# Tuning a minibinder against a putative viral tail protein

A tyrosine sits in a loop near the start of our target, a putative tail protein from a viral metagenome. Its ring offers a surface to pack against and its hydroxyl a hydrogen bond, while nearby strands supply hydrophobic side chains and an open backbone edge.

The target: MKPGIYDFTIYQGAPFSKSIALKDADGNAVDLTGYNVRLQARESYGDSIKIIDWSSEGESPVLSIPTPGNGIINVSATPVITAGLDFEICLYDVEVYTEADADVLRILQGVVNLSKEVTI

The starting minibinder, 84 residues long: MVLYLLKVGKNGKYYLAYDEDDPILTRYGYYDDDDIYIQIKKSKDEEYPYIVEYYDKNGNKKTKKAKSLKEAIEILVEILEELQ

Predicted starting complex, target first:
């Protein structure tokens, strides 16, 4: 399975919101029942330091799968979260996974640019 | 704003990322493989508003015109399957 390639920009201190809709070749939604989602970003491949480590787990998660049967992943990072980011460019991927990583699918990868604010 | 991830290709082994609001509408490539790189771009041509650009097996840049985004995606999938 080859992930999709998509580059995006986060504006430091601004809310970041994105919806990701997974479809098959027939245009049907991919069923995400039983899945969680994570987005991790690093300066280089294999780097142990995670610059971004967001998931659908935990308290007040940045990612969510509100209706798994429709294949939609929501990303919602608050201004507080984005203001806390400090990088210029990094590499990210998005994975959907089941409990204990019994099934892991990398669906998206690419570059994240951080547009740093001048006014603090 | 919505990013679509389409399962495409033989046995659905590729995801294609698609965002209509991006100036480069769709980008596809194997991150570890420079032999397959395909983009869908908007053009100024009113009859063929989409261009599919890719590099063939010899590294030569090629283009195909499309009348709609759906047609451009179909062309991109055909190229992906031929370059396999």

Every structure and binding outcome here is computed, not measured. Each round makes one or more swaps in the current lead, the best design so far, and only improvements carry forward.

Round 1. Binder Lys7 to Asp comes with Tyr14 to Lys. Lys7 makes backbone hydrogen bonds with target Lys23 and Ala25, and Tyr14 rests on target Lys2. Would dropping this pair mean missing a better binder? Result: No, predicted binding declines. The variant has no reliable pose, so contacts cannot say which swap is responsible.

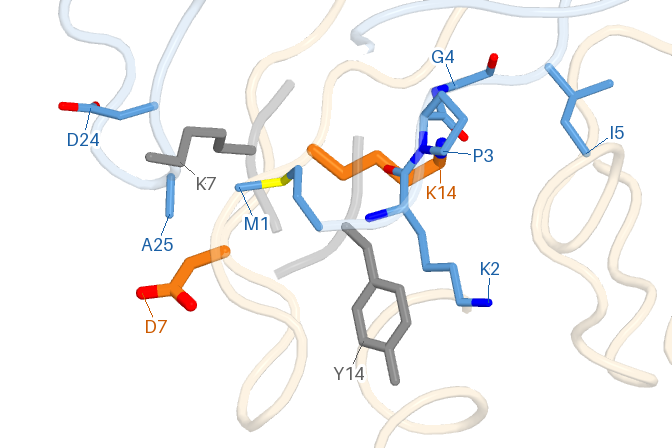
Lys7 to Asp and Tyr14 to Lys, overlaid on the earlier pose near target Lys2 and Ala25, with old side chains gray, new ones orange and target residues blue. Throughout, dashed lines are the polar contacts of just the one model drawn; the text counts only contacts that most of the models share.

Round 2. Say we engineer Tyr15 to Gly and Ala17 to Pro into the binder's second strand. Tyr15 lies against target Met1, Pro3 and Ile107, while Ala17 grazes the site. Gain, loss, or no real change? Result: A large predicted loss. No convincing pose emerges. Glycine removes the ring and proline removes a backbone hydrogen-bond donor, so either could undermine the strand.

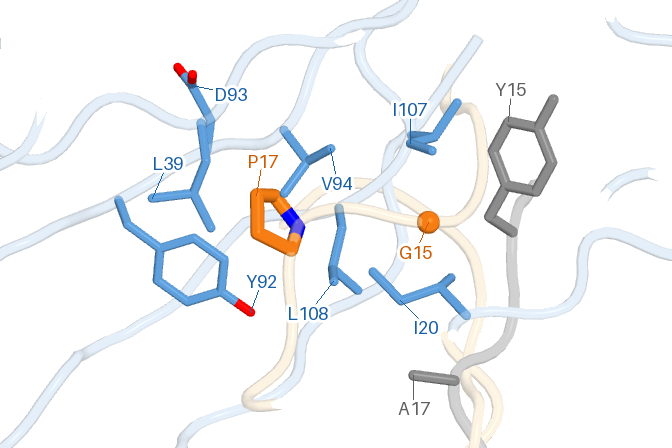
Tyr15 to Gly and Ala17 to Pro, overlaid on the earlier pose near target Ile20, Ile107 and Leu108.

Round 3. Suppose we introduce Leu5 to Gln and Arg27 to Lys. Binder Leu5 nestles among target Ile20, Leu22, Ile107 and Leu108, and Arg27 forms a salt bridge with target Asp7. What happens to binding? Result: It is predicted to weaken sharply. The pose is uncertain. A polar amide probably suits that hydrophobic patch poorly, though the shorter lysine may contribute.

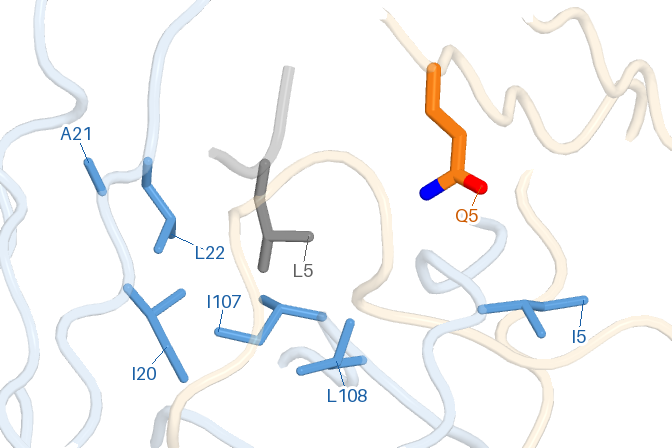
Leu5 to Gln, overlaid on the earlier pose among target Ile20, Leu22, Ile107 and Leu108.

Round 4. Binder Val2 to Thr changes a residue that only brushes target Ser19 and Ala21. Would skipping it cost us a better binder? Result: No, predicted binding is about the same, and the lead stays. Threonine, similar in shape to valine, brushes the same residues.

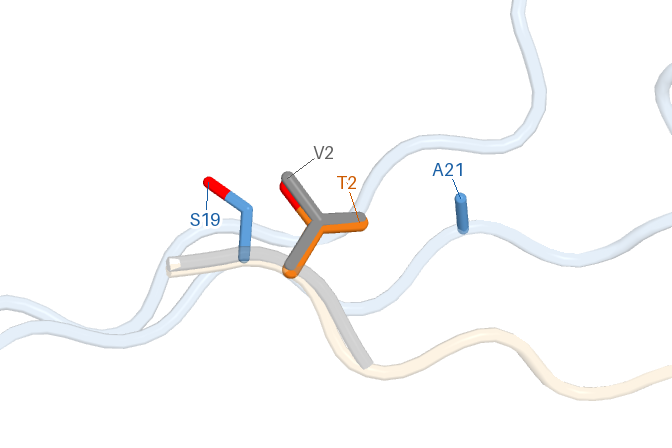
Val2 to Thr beside target Ser19 and Ala21.

Round 5. Say we combine Leu3 to Ile, Tyr4 to Phe and Tyr15 to Leu. Binder Leu3 touches target Tyr6 and Leu108, Tyr4 touches target Ala21 and Lys23, and Tyr15 covers target Met1, Pro3 and Ile107. Does binding rise, fall or hold? Result: No real change is predicted, so none is kept. Leu15 retains the tyrosine's partners, and Phe4 retains target Lys23. Ile3 takes the hydrophobic patch that Leu5 held, suggesting that the first strand can slide by two residues into another register, or alignment with the target strand.

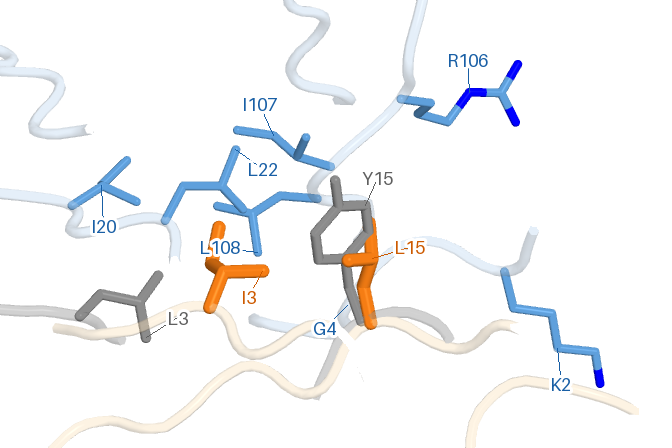
Tyr15 to Leu and Leu3 to Ile near target Lys2, Ile20, Leu22 and Ile107.

Round 6. Suppose the binder gets Leu5 to Val, Leu6 to Glu and Tyr31 to Ile. Leu5 occupies the hydrophobic patch, Leu6 meets target Lys23, and Tyr31 meets target Tyr45. How does binding respond? Result: It is expected to weaken. There is no dependable pose. Valine may be too short for the patch, but the swaps cannot be separated.

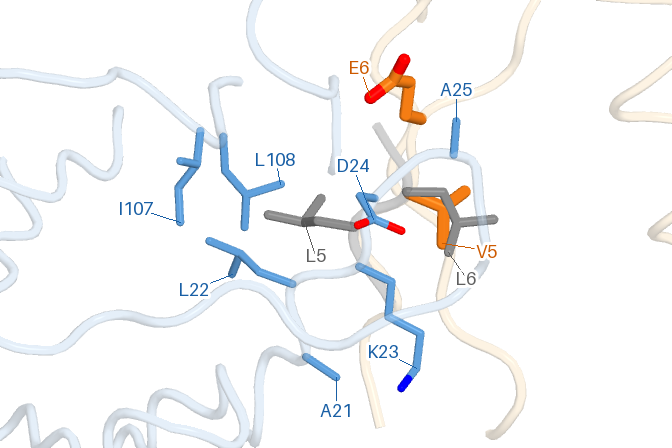
Leu5 to Val and Leu6 to Glu near target Leu22, Lys23 and Ile107.

Round 7. Leu3 to Ala, Ala17 to Ile and Tyr31 to Leu arrive together. Binder Leu3 leans on target Tyr6 and Leu108, Ala17 skims both, and Tyr31 touches target Tyr45. Would discarding the trio lose a better binder? Result: No, computed binding declines. The pose is unresolved, though lost packing at position 3 or crowding at 17 is plausible.

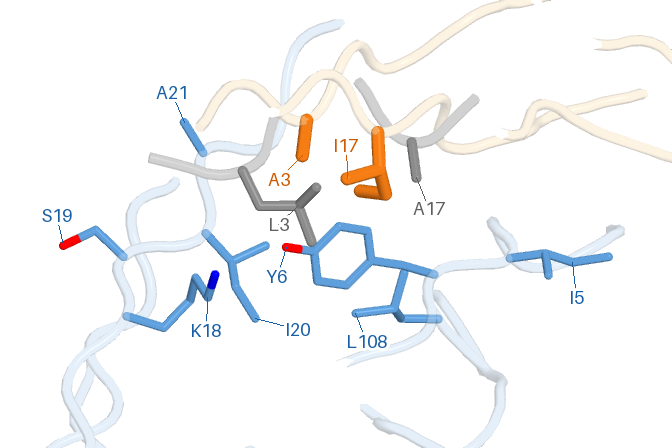
Leu3 to Ala and Ala17 to Ile, overlaid on the earlier pose near target Tyr6, Ile20 and Leu108.

Round 8. Say we make Lys13 to Ile, where the binder's lysine shares a backbone hydrogen bond with target Lys2. Gain, loss, or neither? Result: A predicted gain, and this becomes the current lead. Ile13 keeps that bond and adds packing against target Met1. The pose also shifts: the binder's own Met1 settles onto target Tyr6 and Ile20, while Leu3 leaves target Tyr6, Ser19 and Leu108. A hydrophobic, strand-friendly residue probably suits position 13, and the change of register may help too.

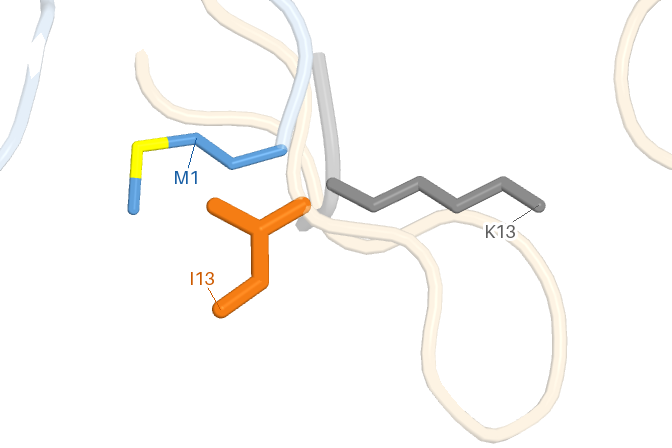
Lys13 to Ile beside target Met1.

Round 9. Suppose we add Ile13 to Tyr, Tyr14 to Phe and Tyr15 to Trp. Binder Ile13 contacts target Met1, Tyr14 contacts target Lys2, and Tyr15 spans target Met1, Pro3, Leu22 and Ile107. What becomes of binding? Result: It is predicted to improve greatly, and all three carry forward. Trp15 holds the old contacts and reaches target Val30. Tyr13 stays on target Met1 without its backbone bond, and Phe14 makes only glancing contact. Elsewhere, binder Leu3, Leu5 and Tyr31 pick up target Leu108, Met1 and Ile5, respectively. Tryptophan's broader ring may fill the surface better, but no swap is isolated.

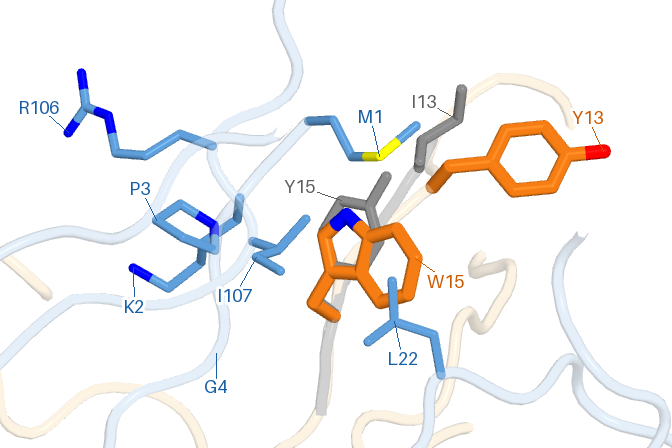
Tyr15 to Trp and Ile13 to Tyr against target Met1, Pro3, Leu22 and Ile107.

Round 10. Pro23 to Glu and Ile38 to Leu alter binder residues with no lasting target contact. Would leaving them out mean missing a better binder? Result: No, predicted binding falls steeply. Neither replacement engages the target, so contacts do not explain this. The binder's own fold may be affected.

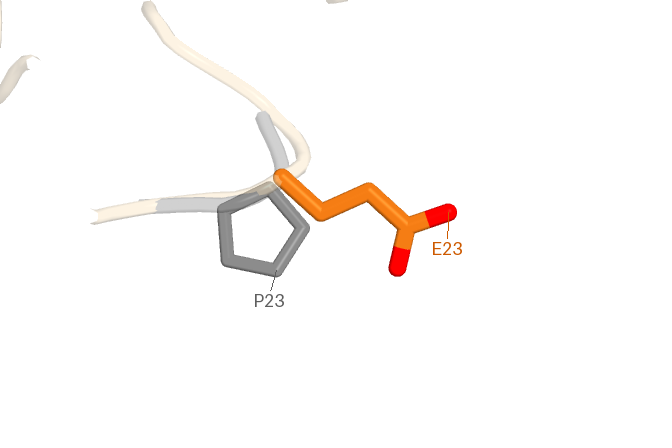
Pro23 to Glu, with no target residue close enough to draw.

Round 11. Say we build in Leu16 to Lys and Tyr31 to Asp. Binder Leu16 just reaches target Gly4, and Tyr31 rests on target Ile5 and Gly110. Stronger, weaker, or unchanged? Result: Binding is predicted to be far weaker. Lys16 finds target Tyr6, but Asp31 has no stable partner. Binder Arg27 loses its salt bridge to target Asp7 and sits near the positive target Lys2, so poorer charge pairing may be part of the cost.

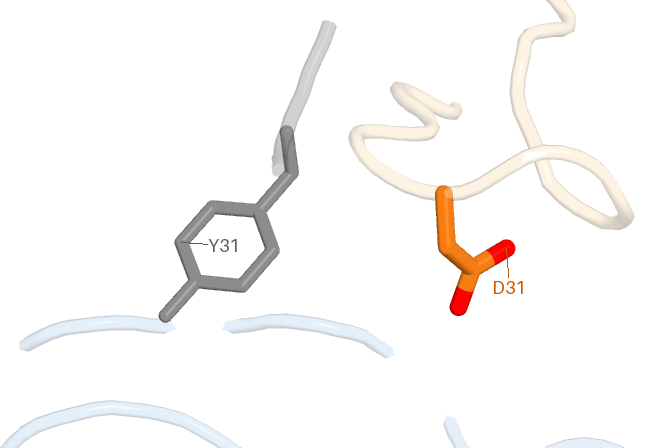
Tyr31 to Asp, with the old binder overlaid on the new pose and no target residue close enough to draw.

Round 12. Suppose we introduce Asp22 to Asn, in a binder loop that lightly touches target Tyr6. What does binding do? Result: It is predicted to weaken. Asn22 makes the same light contact. Backbone bonds to target Lys2 appear elsewhere, but binder Arg27 loses its salt bridge and Tyr31 its packing. The aspartate's charge may help position these residues indirectly.

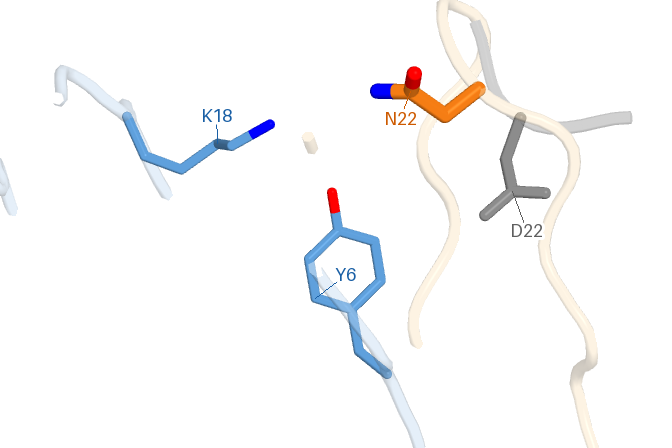
Asp22 to Asn near target Tyr6 and Lys18.

Round 13. Leu5 to Val and Leu6 to Val shorten binder side chains that now lie on target Met1 and Ala25, respectively. Would passing on them forfeit a better binder? Result: No, modelled binding declines. Val5 trades target Met1 for Asp24 and Ala25 and loses its backbone bond to the latter, while Val6 loses steady contact. Leucine's extra reach seems useful at one or both positions.

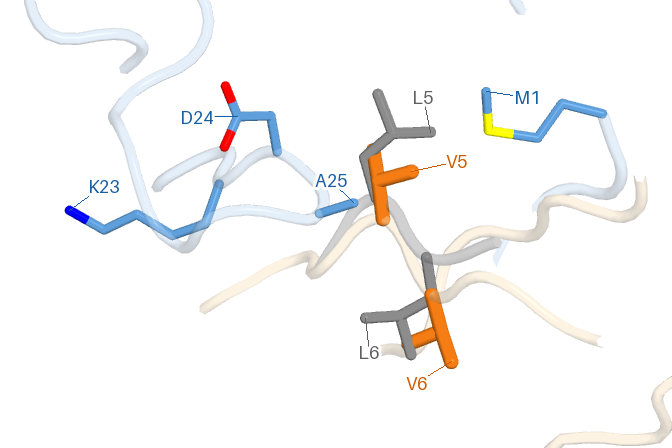
Leu5 to Val and Leu6 to Val near target Met1, Asp24 and Ala25.

Round 14. Say we engineer Leu3 to Phe and Phe14 to Tyr. Binder Leu3 now fills the patch of target Ile20, Leu22, Ile107 and Leu108, while Phe14 skims target Met1 and Lys2. Gain, loss, or no real change? Result: A large computed loss. Tyr14 leans on target Lys2, and Phe3 moves toward target Tyr6 and Lys18. Binder Met1 loses target Tyr6 and Ile20 as the strand returns to its starting register. The ring may be too bulky for leucine's place.

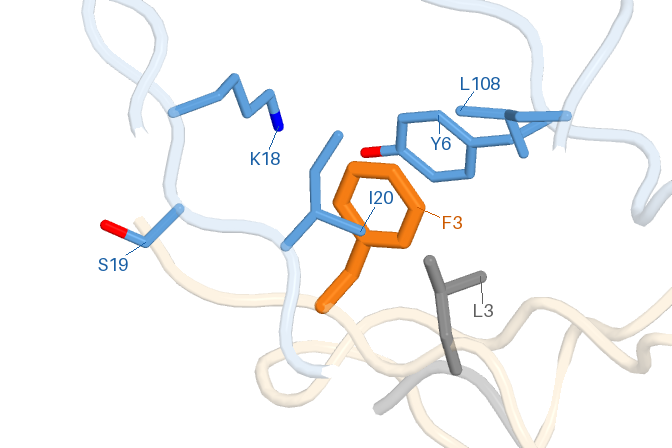
Leu3 to Phe near target Tyr6, Lys18 and Ile20, with the old binder overlaid on the new pose.

Round 15. Suppose Val2 to Thr is paired with Thr26 to Ala. Binder Val2 now rests on target Lys23, and Thr26 has no consistent target partner. What happens to binding? Result: It is predicted to improve, and both swaps join the current lead. Thr2 keeps the same contact and Ala26 gains none, while binder Tyr31 loses its packing and Asp34 its salt bridge to target Lys2. These contacts do not explain the gain. Threonine alone is neutral in round 4, but in a different register, so neither swap can claim the credit.

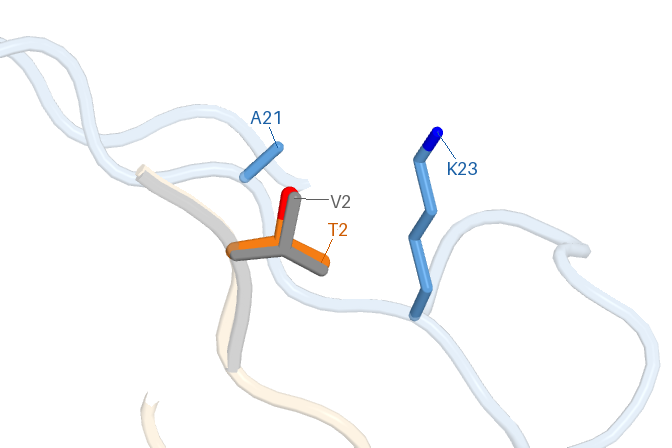
Val2 to Thr beside target Ala21 and Lys23.

Round 16. Take Thr2 to Trp, Leu3 to Phe and Asp22 to Arg. Binder Thr2 touches target Lys23, Leu3 fills the hydrophobic patch, and Asp22 grazes target Tyr6 and Asp7. Would dropping this set mean missing a better binder? Result: No, predicted binding declines. Trp2 reaches target Ser19, Ala21 and Ile72. Arg22 hydrogen-bonds to target Tyr6 and the Asp7 backbone but approaches the positive target Lys18. Phe3 again displaces binder Met1, and the reverted register or charge repulsion may outweigh the new contacts.

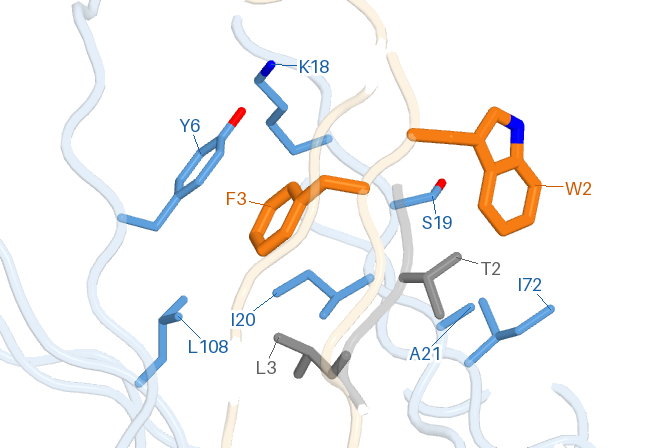
Leu3 to Phe and Thr2 to Trp near target Tyr6, Ala21 and Ile72, with the old binder overlaid on the new pose.

The best design comes from round 15 and is predicted to bind far better than the start, with a confidently modelled interface. It carries Val2 to Thr, Lys13 to Tyr, Tyr14 to Phe, Tyr15 to Trp and Thr26 to Ala.

Its sequence: MTLYLLKVGKNGYFWLAYDEDDPILARYGYYDDDDIYIQIKKSKDEEYPYIVEYYDKNGNKKTKKAKSLKEAIEILVEILEELQ

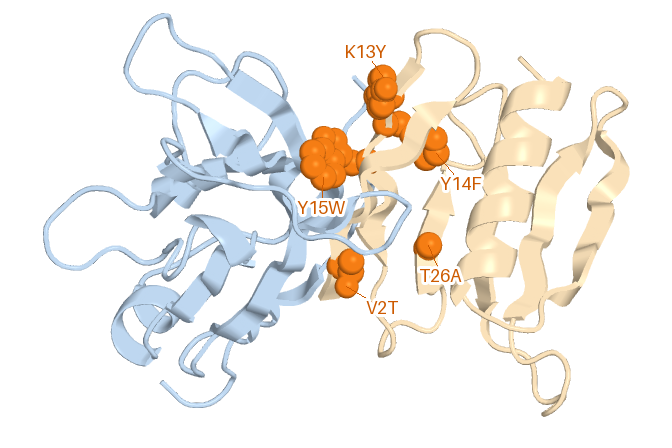
The final complex, with the target pale blue, the binder pale orange and side chains that differ from the start as orange spheres.

What does this target want? The predictions favor a first strand paired along the target backbone from Ser19 to Ala25, carrying flexible hydrophobic side chains. Binder Met1 sits on target Tyr6 and Ile20, Leu3 fills the patch of target Ile20, Leu22, Ile107 and Leu108, and Leu5 reaches target Met1. On the second strand, they favor a residue at 13 that can pack against target Met1 and a substantial hydrophobic group at 15, tryptophan in the best design. Around this core, binder Asp19 pairs with target Tyr6 and Lys18, and binder Arg27 with target Asp7.

The warnings come mostly from combined swaps. The predictions disfavor phenylalanine or alanine at binder position 3, a short or polar residue at 5, strand breakers at 15 and 17, and changes that cost the Arg27 salt bridge. They also favor keeping binder Asp22, Pro23 and Ile38, even though these make little or no contact with the target.